An arginine that faces both acidic and basic side chains of the starting binder marks this site on the target, a PepSY domain-containing protein from Vibrio. All structures here are computed, and every change in binding is a prediction rather than a measurement.

Target sequence: MNKWFLGLALAAIASSAIADVDVTIPKQRVVCESKQSIATFIKRKGVANKVKLPAGCKALDVKRRAEVIKRYSKLGYLEVKLNTGNRVYVDKDAIRRG

Starting minibinder, 82 residues: QPAAGPFGEPPAKDLRFLRRILREARRRGLTSRRALYRFVAREIRRAGRSPQLLAFFRRMLEAAARRAGPDWLRELYRDLFQ

Folding the sequences together gives this model.
């Protein structure tokens, strides 16, 4: 009786609710220490081909799980806390939900 | 406590070393958090690698455990090798 209602609707709802804060930054995506550095990176990536990374930025060698701390969506970037505790800035288009 | 810099990543040579000893740990069947941590810590010390490399591994291990519960080992390896 009480078994046939259990497993149905909850899985879909739970998946949507968890994704908003948790993000993944793929390997080789760029993170920066400051708003100025990430803003410079974003400005430069829109220019043809040869982008030297600004000082205070790095392409990650390891895929990183992170949590969104603050969204600067109009400026094109997020502040996140990496799974190692570091707070960095990342292009909003470089992340994946979850 | 001294981090591996503002991004919390070890130098590439230390990351290659860590991946090598993690492949050995997998071959040895080290599947508990305690056994894995002790093995990795020992190998880092024997190789004269920095305490920052061990701190990085500890933080990655802790994050995997927090995020994946009983699947922490698979999550840790996915994050470090992929």
């Amino acid at each position: 009786m009480n078994k046939w209602f259990l497993g149905l609707a909850l899985a879909a709802i739970a998946s949507s609710a968890i994704a908003d804060v948790d993000v993944t930054i793929p390997k080789q995506r760029v993170v920066c220490e400051s708003k100025q550095s990430i803003a410079t990176f974003i400005k430069r990536k829109g220019v043809a081909n040869k982008v030297k990374l600004p000082a205070g930025c790095k392409a990650l060698d390891v895929k990183r799980r992170a949590e969104v701390i603050k969204r600067y969506s109009k400026l094109g970037y997020l502040e996140v806390k990496l799974n190692t505790g570091n707070r960095v800035y990342v292009d909003k288009d470089a992340i994946r939900r979850g | 406590q001294p981090a591996a810099g503002p991004f919390g990543e070890p130098p590439a040579k230390d990351l290659r070393f860590l991946r090598r000893i993690l492949r050995e740990a997998r071959r040895r069947g080290l599947t508990s958090r305690r056994a894995l941590y002790r093995f990795v810590a020992r190998e880092i010390r024997r190789a004269g690698r920095s305490p920052q490399l061990l701190a990085f591994f500890r933080r990655m291990l802790e994050a995997a455990a927090r995020r994946a519960g009983p699947d922490w080992l698979r999550e840790l390896y996915r994050d470090l090798f992929q």

The binder's N-terminal loop runs along the target, with binder Phe7 against target Val31, Cys32, Glu33, Cys57, Lys58 and Val88. Helices 3 and 4 of the binder meet the central arginine, target Arg65. Substitutions are always in the binder, and each variant is built on the current lead, initially the starting design.

The first variant combines Arg16→Ala, Gln52→Glu and Met60→Tyr. Only Met60, in helix 3, has a steady contact, resting against target Thr84. The prediction flags this variant as probably far looser than the current lead. No reliable binding geometry emerges, so the loss cannot be divided between the bulkier ring and the two charge changes.

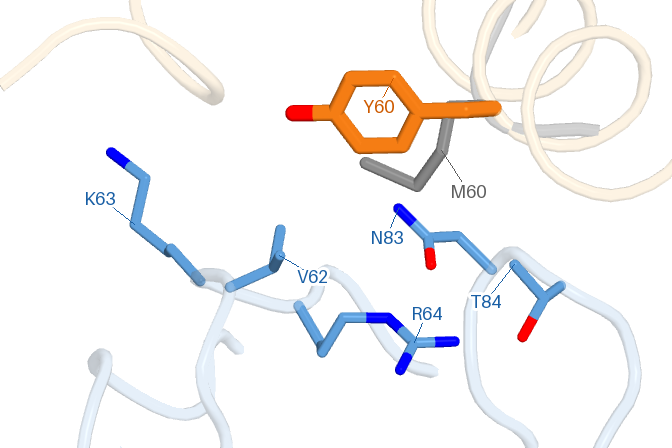
Met60→Tyr is overlaid on the earlier pose near target Val62, Asn83 and Thr84, with the old side chain gray, the new one orange and target residues blue. Throughout, dashed lines are the polar contacts of just the one model drawn; the text counts only contacts that most of the models share.

Pro6→His is paired with Arg67→Gln. In the loop, Pro6 touches target Glu33 and hydrogen-bonds through its backbone to target Asn86, while Arg67 of helix 3 lies along target Arg65 and bonds to the backbone of target Gly98. The variant is predicted to be a much worse binder than the current lead. Its placement is uncertain, but the loss of proline's rigidity or arginine's reach may outweigh any relief of repulsion between the arginines.

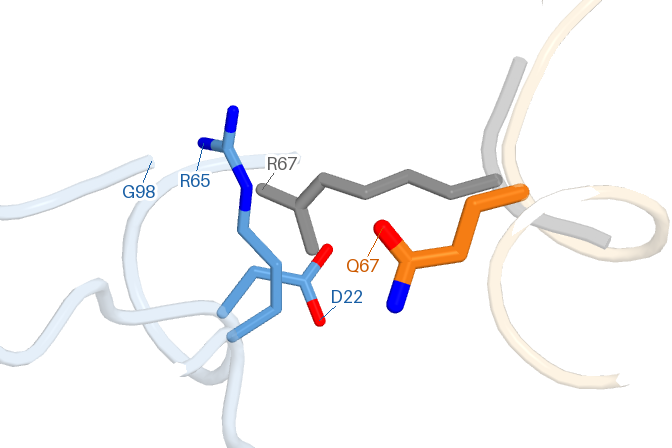
Arg67→Gln is overlaid on the earlier pose beside target Asp22, Arg65 and Gly98.

In helix 4, Arg78→His and Asp79→Glu alter a residue that grazes target Lys63 and one that forms a salt bridge with target Arg65. In the model, they render the binder far less sticky toward the target. His78 hydrogen-bonds to target Lys63, and Glu79 keeps the bridge and adds a bond to target Asn83. However, the pose shifts, and binder Phe7 loses target Cys57 and its backbone bond to target Arg64. The local gains seem to come at the loop's expense.

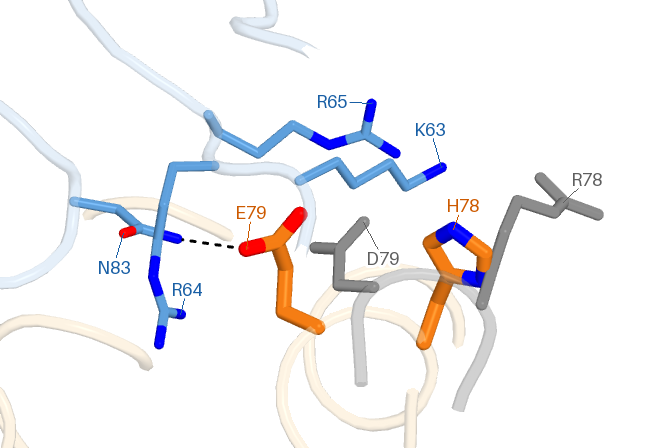
Asp79→Glu and Arg78→His are shown with target Lys63, Arg65 and Asn83.

Next come Ala12→Pro in helix 1, Arg49→Tyr in a loop and Leu80→Phe in helix 4. Of the original residues, only Leu80 reaches the target, brushing its Val62. Checked in silico, the variant looks like an upgrade, and it becomes the current lead. Phe80 still only brushes that valine, but binder Met60 now rests on it, and binder Arg67 gains target Asp22 and the backbone of target Ala66. Binder Pro6 loses its contacts. The benefit is probably indirect, perhaps a reseating of the helices.

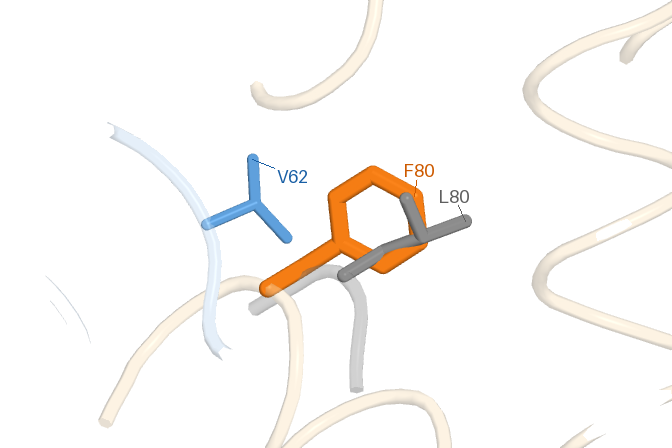
Leu80→Phe is shown beside target Val62.

Pro2→Ser and Pro51→Ala, at positions without steady contacts, accompany Met60→Tyr, which replaces the side chain now lying on target Val62. Swapping them in is expected to leave a far weaker binder. Tyr60 bonds to the backbone of target Lys63 and touches target Asn83, but not Val62. Binder Leu15 also leaves that valine, and binder Arg67 loses its salt bridge to target Asp22. The new hydrogen bond may not repay these losses.

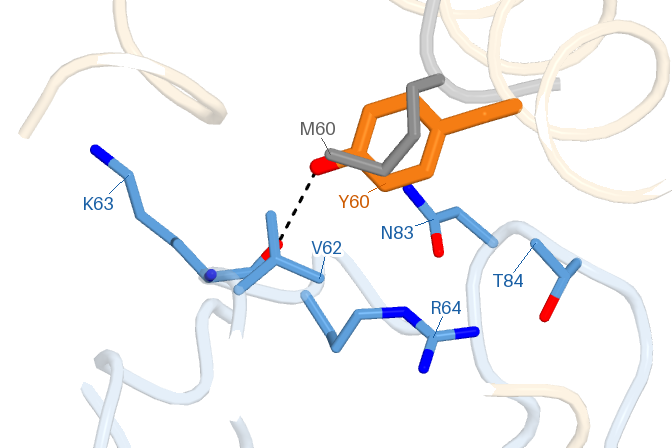
Met60→Tyr is shown among target Val62, Lys63, Asn83 and Thr84.

Another variant carries only Pro2→Ser and Met60→Tyr, again changing a free loop residue and the methionine on target Val62. According to the prediction, it binds much worse than the current lead. Tyr60 makes the same contacts as before and the same losses recur, although binder Phe80 gains target Val62. The preceding decline therefore did not require Pro51→Ala.

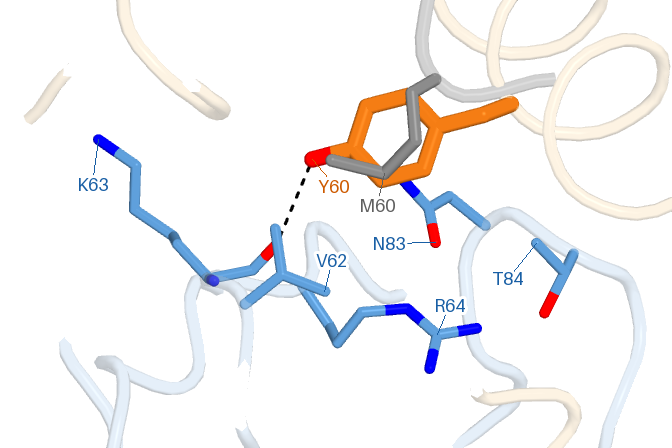
Met60→Tyr is shown with target Val62, Lys63, Arg64 and Asn83.

Pro2→Ser and Met60→Tyr are then joined by Ala4→Tyr and Asp71→Asn. Both added positions lie in loops without steady contacts, while Met60 touches target Val62. This variant is flagged as probably tighter than the current lead, and all four substitutions are carried forward. Tyr60 now covers target Val62 as well as meeting target Asn83 and the Lys63 backbone, and binder Gly5 and Pro6 gain backbone bonds to target Asn86. Tyr4, Asn71 or both account for the reversal, though neither steadily touches the target. They may help the loop and the ring settle together.

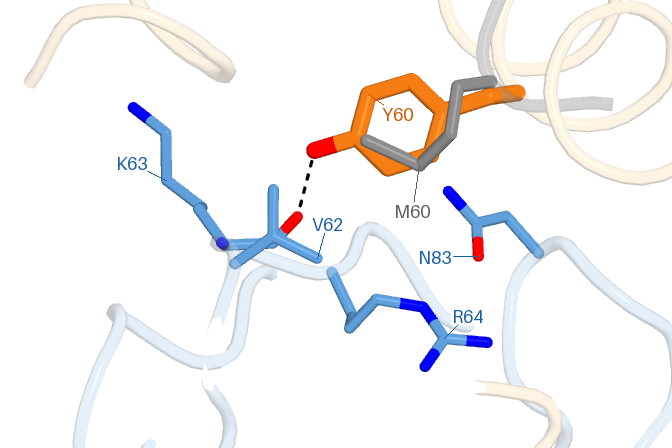
Met60→Tyr is shown beside target Val62, Lys63, Arg64 and Asn83.

The next variant contains Glu9→Gln, Tyr60→Gln, Ala64→Gln and Arg66→Lys. Loop residue Glu9 forms a salt bridge with target Lys58 and bonds to the backbone of target Asp61 and Val62, and Tyr60 covers that valine. Ala64 and Arg66 merely graze target Arg65 and Glu67, respectively. The variant is computed to be a worse binder than the current lead. Gln9 bonds to target Asp61 but loses the bridge, and both Gln9 and Gln60 let go of target Val62. A new salt bridge from Lys66 to target Glu67 apparently does not compensate.

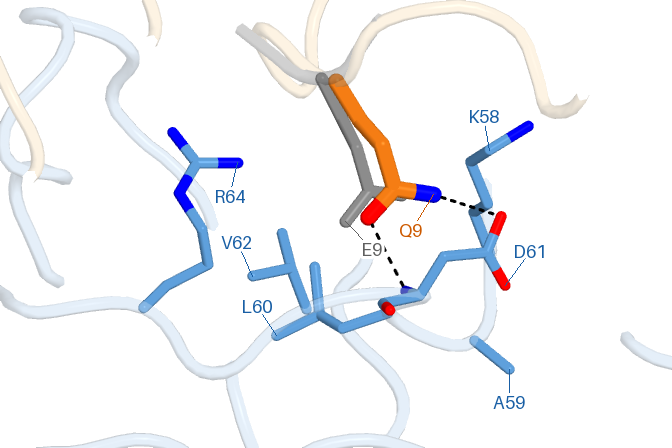
Glu9→Gln is shown near target Lys58, Asp61 and Val62, with the old binder overlaid on the new pose.

Phe7→Tyr, Glu9→Pro, Phe56→Ile and Gln82→Gly are made together. Phe7 occupies the patch around target Cys32 and Cys57, Glu9 pairs with target Lys58, Phe56 leans on target Thr84, and the Gln82 backbone bonds to target Lys27. The set renders the binder far less sticky in the model, with no dependable pose. Proline cannot reproduce glutamate's charge or side-chain bonds, and a hydroxyl may suit the largely nonpolar patch poorly, but neither effect is isolated.

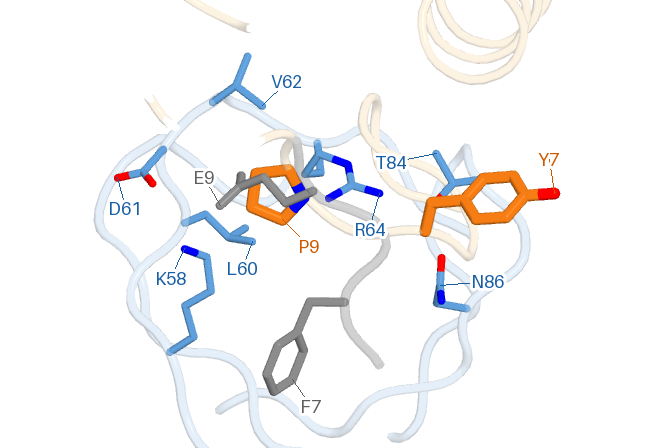
Phe7→Tyr and Glu9→Pro are overlaid on the earlier pose near target Lys58, Asp61, Arg64 and Asn86.

Gly8→Asp, Arg67→Lys and Glu75→Gln follow. Gly8 skims target Arg64, Thr84 and Asn86, and Glu75 pairs with target Arg65. Arg67 bridges to target Asp22 and bonds to target Thr24 and the backbone of target Val23, Ala66 and Gly98. In silico, this looks like a large downgrade, and the binder cannot be placed with confidence. Lysine keeps the charge but probably cannot match arginine's spread of hydrogen bonds. Crowding at position 8 or the neutralized acid could also contribute.

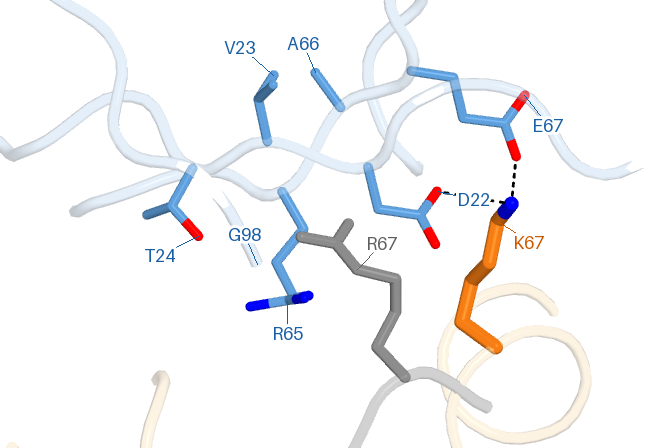
Arg67→Lys is shown with target Asp22, Val23, Thr24, Ala66 and Gly98.

Arg34→Glu in helix 2 and Ser50→Asp in a loop change residues with no lasting target contact. Swapping them in is predicted to leave a weaker binder. Neither acid engages the target, and binder Gly5 loses its bond to target Asn86. The contacts do little to explain this, but added negative charge evidently does not guarantee a gain at a site rich in basic residues.

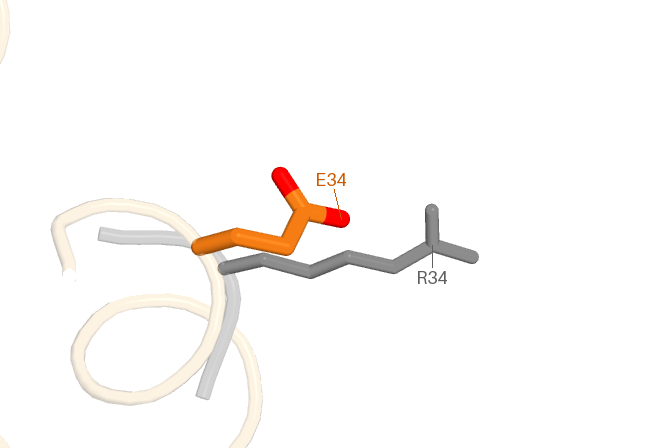
Arg34→Glu is shown, with no target residue near enough to draw.

Glu9→Asp shortens the acid that spans target Lys58 and the Asp61–Val62 backbone, and Arg78→Ile replaces a residue at the edge of target Lys63. According to the prediction, the variant binds far worse than the current lead. Asp9 forms salt bridges with target Lys58 and Arg64 but no longer reaches that backbone, and binder Tyr60 slips off target Val62. Ile78 remains peripheral. This suggests that length matters at position 9 along with charge, although Ile78 may share responsibility.

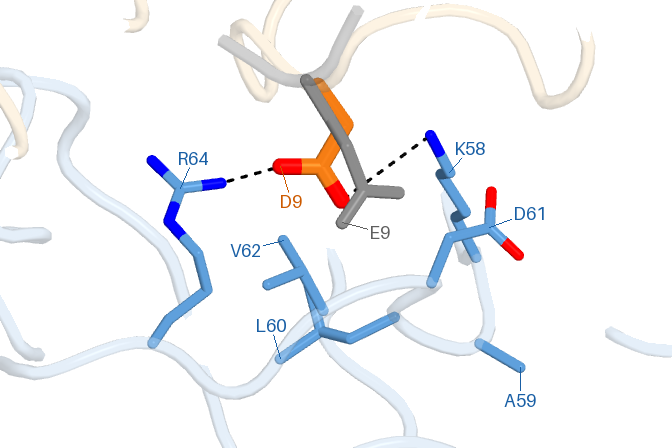
Glu9→Asp is shown with target Lys58, Asp61, Val62 and Arg64.

Gln1→Leu and Pro6→Gly both alter the N-terminal loop, where Gln1 grazes target Asn86 and Pro6 bonds to it and touches target Glu33. The model flags the pair as probably looser than the current lead. Leu1 meets target Glu33 and Gly56, and the backbone bonds of binder residues 5 and 6 switch from target Asn86 to Lys58. Binder Phe7 loses target Cys57. A more flexible loop plausibly takes a different path and seats the phenylalanine less well.

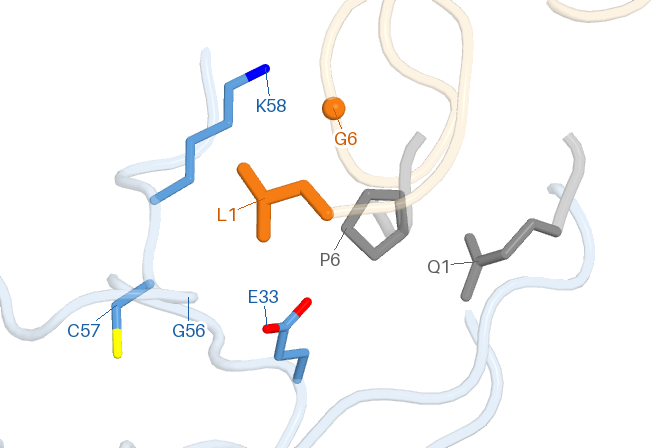
Pro6→Gly and Gln1→Leu are shown near target Glu33, Gly56, Cys57 and Lys58, with the old binder overlaid on the new pose.

Arg46→Ala and Ala47→Ser change adjacent residues of helix 2, neither in steady contact with the target. The variant is predicted to be a better binder than the current lead and takes its place. The new residues also stay clear of the target, but binder Tyr60 and Glu75 gain contacts with target Lys63, while helix 1 releases target Asp61. A small repositioning may be responsible, though the contacts do not reveal its cause.

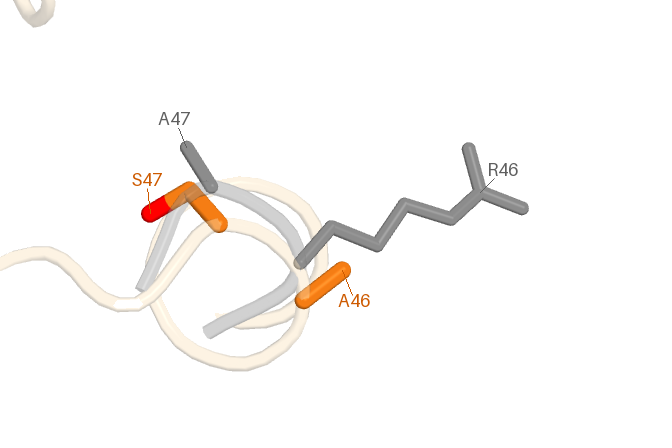
Arg46→Ala and Ala47→Ser are shown, with no target residue close enough to include.

Glu9→Tyr, Tyr60→Leu, Ala63→Met and Gln82→Tyr are then combined. Glu9 pairs with target Lys58, Tyr60 lies on target Val62 and Lys63, Ala63 abuts target Arg65, and Gln82 brushes target Lys27. The modelled binder becomes far less sticky and has no well-defined pose. Removing both the loop's acid and the Tyr60 hydroxyl probably costs polar bonds that nonpolar bulk cannot replace.

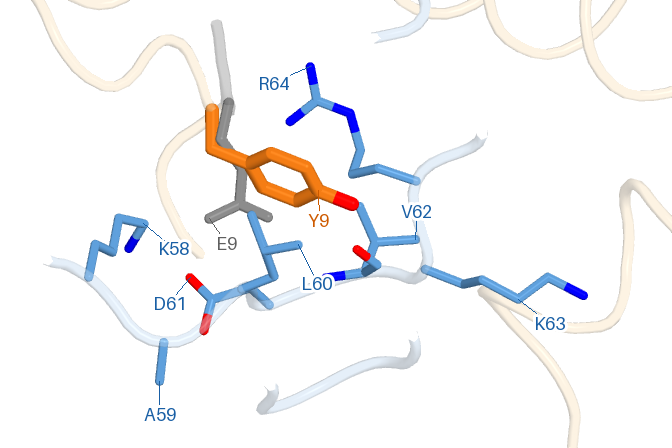
Glu9→Tyr is overlaid on the earlier pose near target Lys58, Asp61 and Val62.

Ala63→Val, Arg67→Gln and Asp79→Tyr all replace neighbors of target Arg65. Arg67 also bridges to target Asp22, and Asp79 to both target Lys63 and Arg65. Computationally, the variant looks like a severe downgrade, without a trustworthy pose. Neither glutamine nor tyrosine can form those salt bridges, and a branched valine may fit poorly where alanine sat.

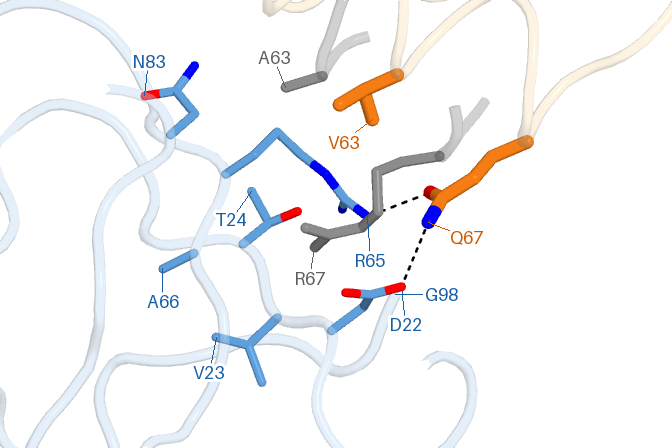
Arg67→Gln and Ala63→Val are shown with target Asp22, Arg65, Asn83 and Gly98.

Phe7→His and Glu9→His change the ring lying on target Val31, Cys32, Cys57 and Val88 and the acid paired with target Lys58. Swapping them in is expected to leave a much weaker binder. The docking is unresolved, but histidine is smaller and more polar than phenylalanine and lacks glutamate's negative charge, so both loop anchors are probably compromised.

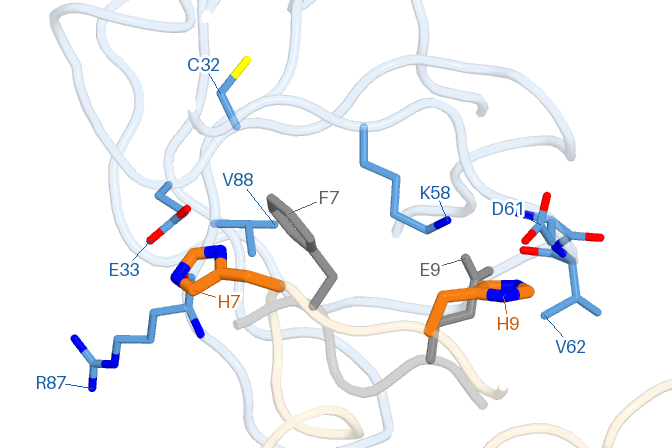
Phe7→His and Glu9→His are overlaid on the earlier pose near target Cys32, Lys58, Asp61 and Val88.

Glu9→Thr, Phe56→His and Glu75→Ser replace the partners of target Lys58, Thr84 and Lys63, respectively. According to the prediction, the variant binds far worse than the current lead, and no convincing arrangement is found. Short, neutral side chains cannot pair with the lysines as the glutamates do, which is a likely cause, although His56 is not tested separately.

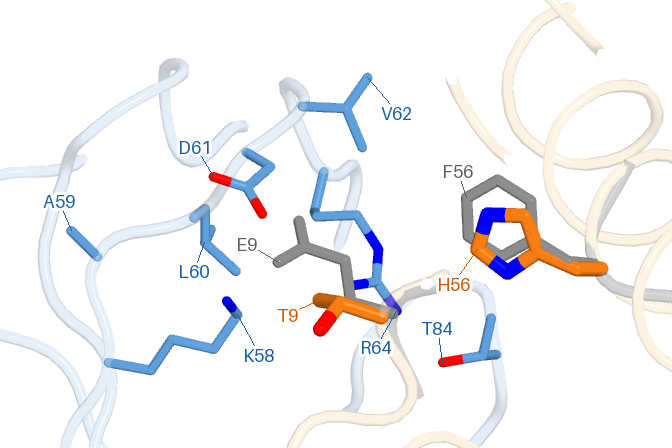
Glu9→Thr and Phe56→His are overlaid on the earlier pose near target Lys58, Asp61, Val62 and Thr84.

Ala63→Asp and Gln82→Val alter the small residue against target Arg65 and the terminal residue skimming target Lys27. The pair is flagged as probably far looser than the current lead. Asp63 touches target Asn83 instead of pairing with the arginine, Val82 stays marginal, and binder Gly8 loses its backbone bond to target Arg64. A carboxylate at position 63 may lose water on binding without finding a charged partner.

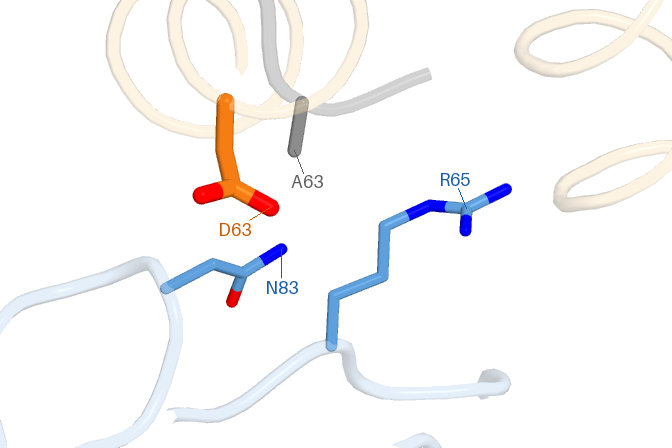
Ala63→Asp is shown between target Arg65 and Asn83.

The best design overall is the lead established by Arg46→Ala and Ala47→Ser. It also carries Pro2→Ser, Ala4→Tyr, Ala12→Pro, Arg49→Tyr, Met60→Tyr, Asp71→Asn and Leu80→Phe. It is predicted to bind far better than the starting design, with a confidently modelled interface.

Final sequence: QSAYGPFGEPPPKDLRFLRRILREARRRGLTSRRALYRFVAREIRASGYSPQLLAFFRRYLEAAARRAGPNWLRELYRDFFQ

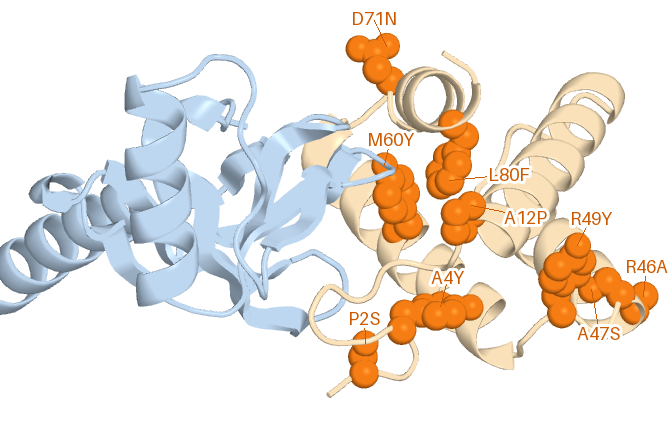
The final complex is shown with the target pale blue, the binder pale orange and side chains that differ from the start as orange spheres.

The predictions favor a binder that holds this target with both a loop and a helical face, although the grouped substitutions leave individual contributions uncertain. In the loop, they favor Gly5 and Pro6 presenting backbone to target Asn86, and Gly8 to target Arg64. Position 7 calls for a nonpolar ring over target Val31, Cys32, Cys57 and Val88. Position 9 calls for a glutamate, long enough to reach both target Lys58 and the Asp61–Val62 backbone.

On the helices, the predictions favor Phe56 against target Thr84, a small Ala63 against target Arg65, and Arg67 joining target Asp22 to nearby backbone groups. The acids Glu75 and Asp79 complement target Lys63, and Asp79 also pairs with target Arg65. Tyr60 and Phe80 cover target Val62, though the tyrosine is favored only alongside Tyr4 and Asn71, a sign that residues outside the interface also matter. The predictions argue against variants that loosen the loop, shorten or neutralize Glu9, replace Phe7 or Arg67, enlarge Ala63, or add acids with no partner on the target.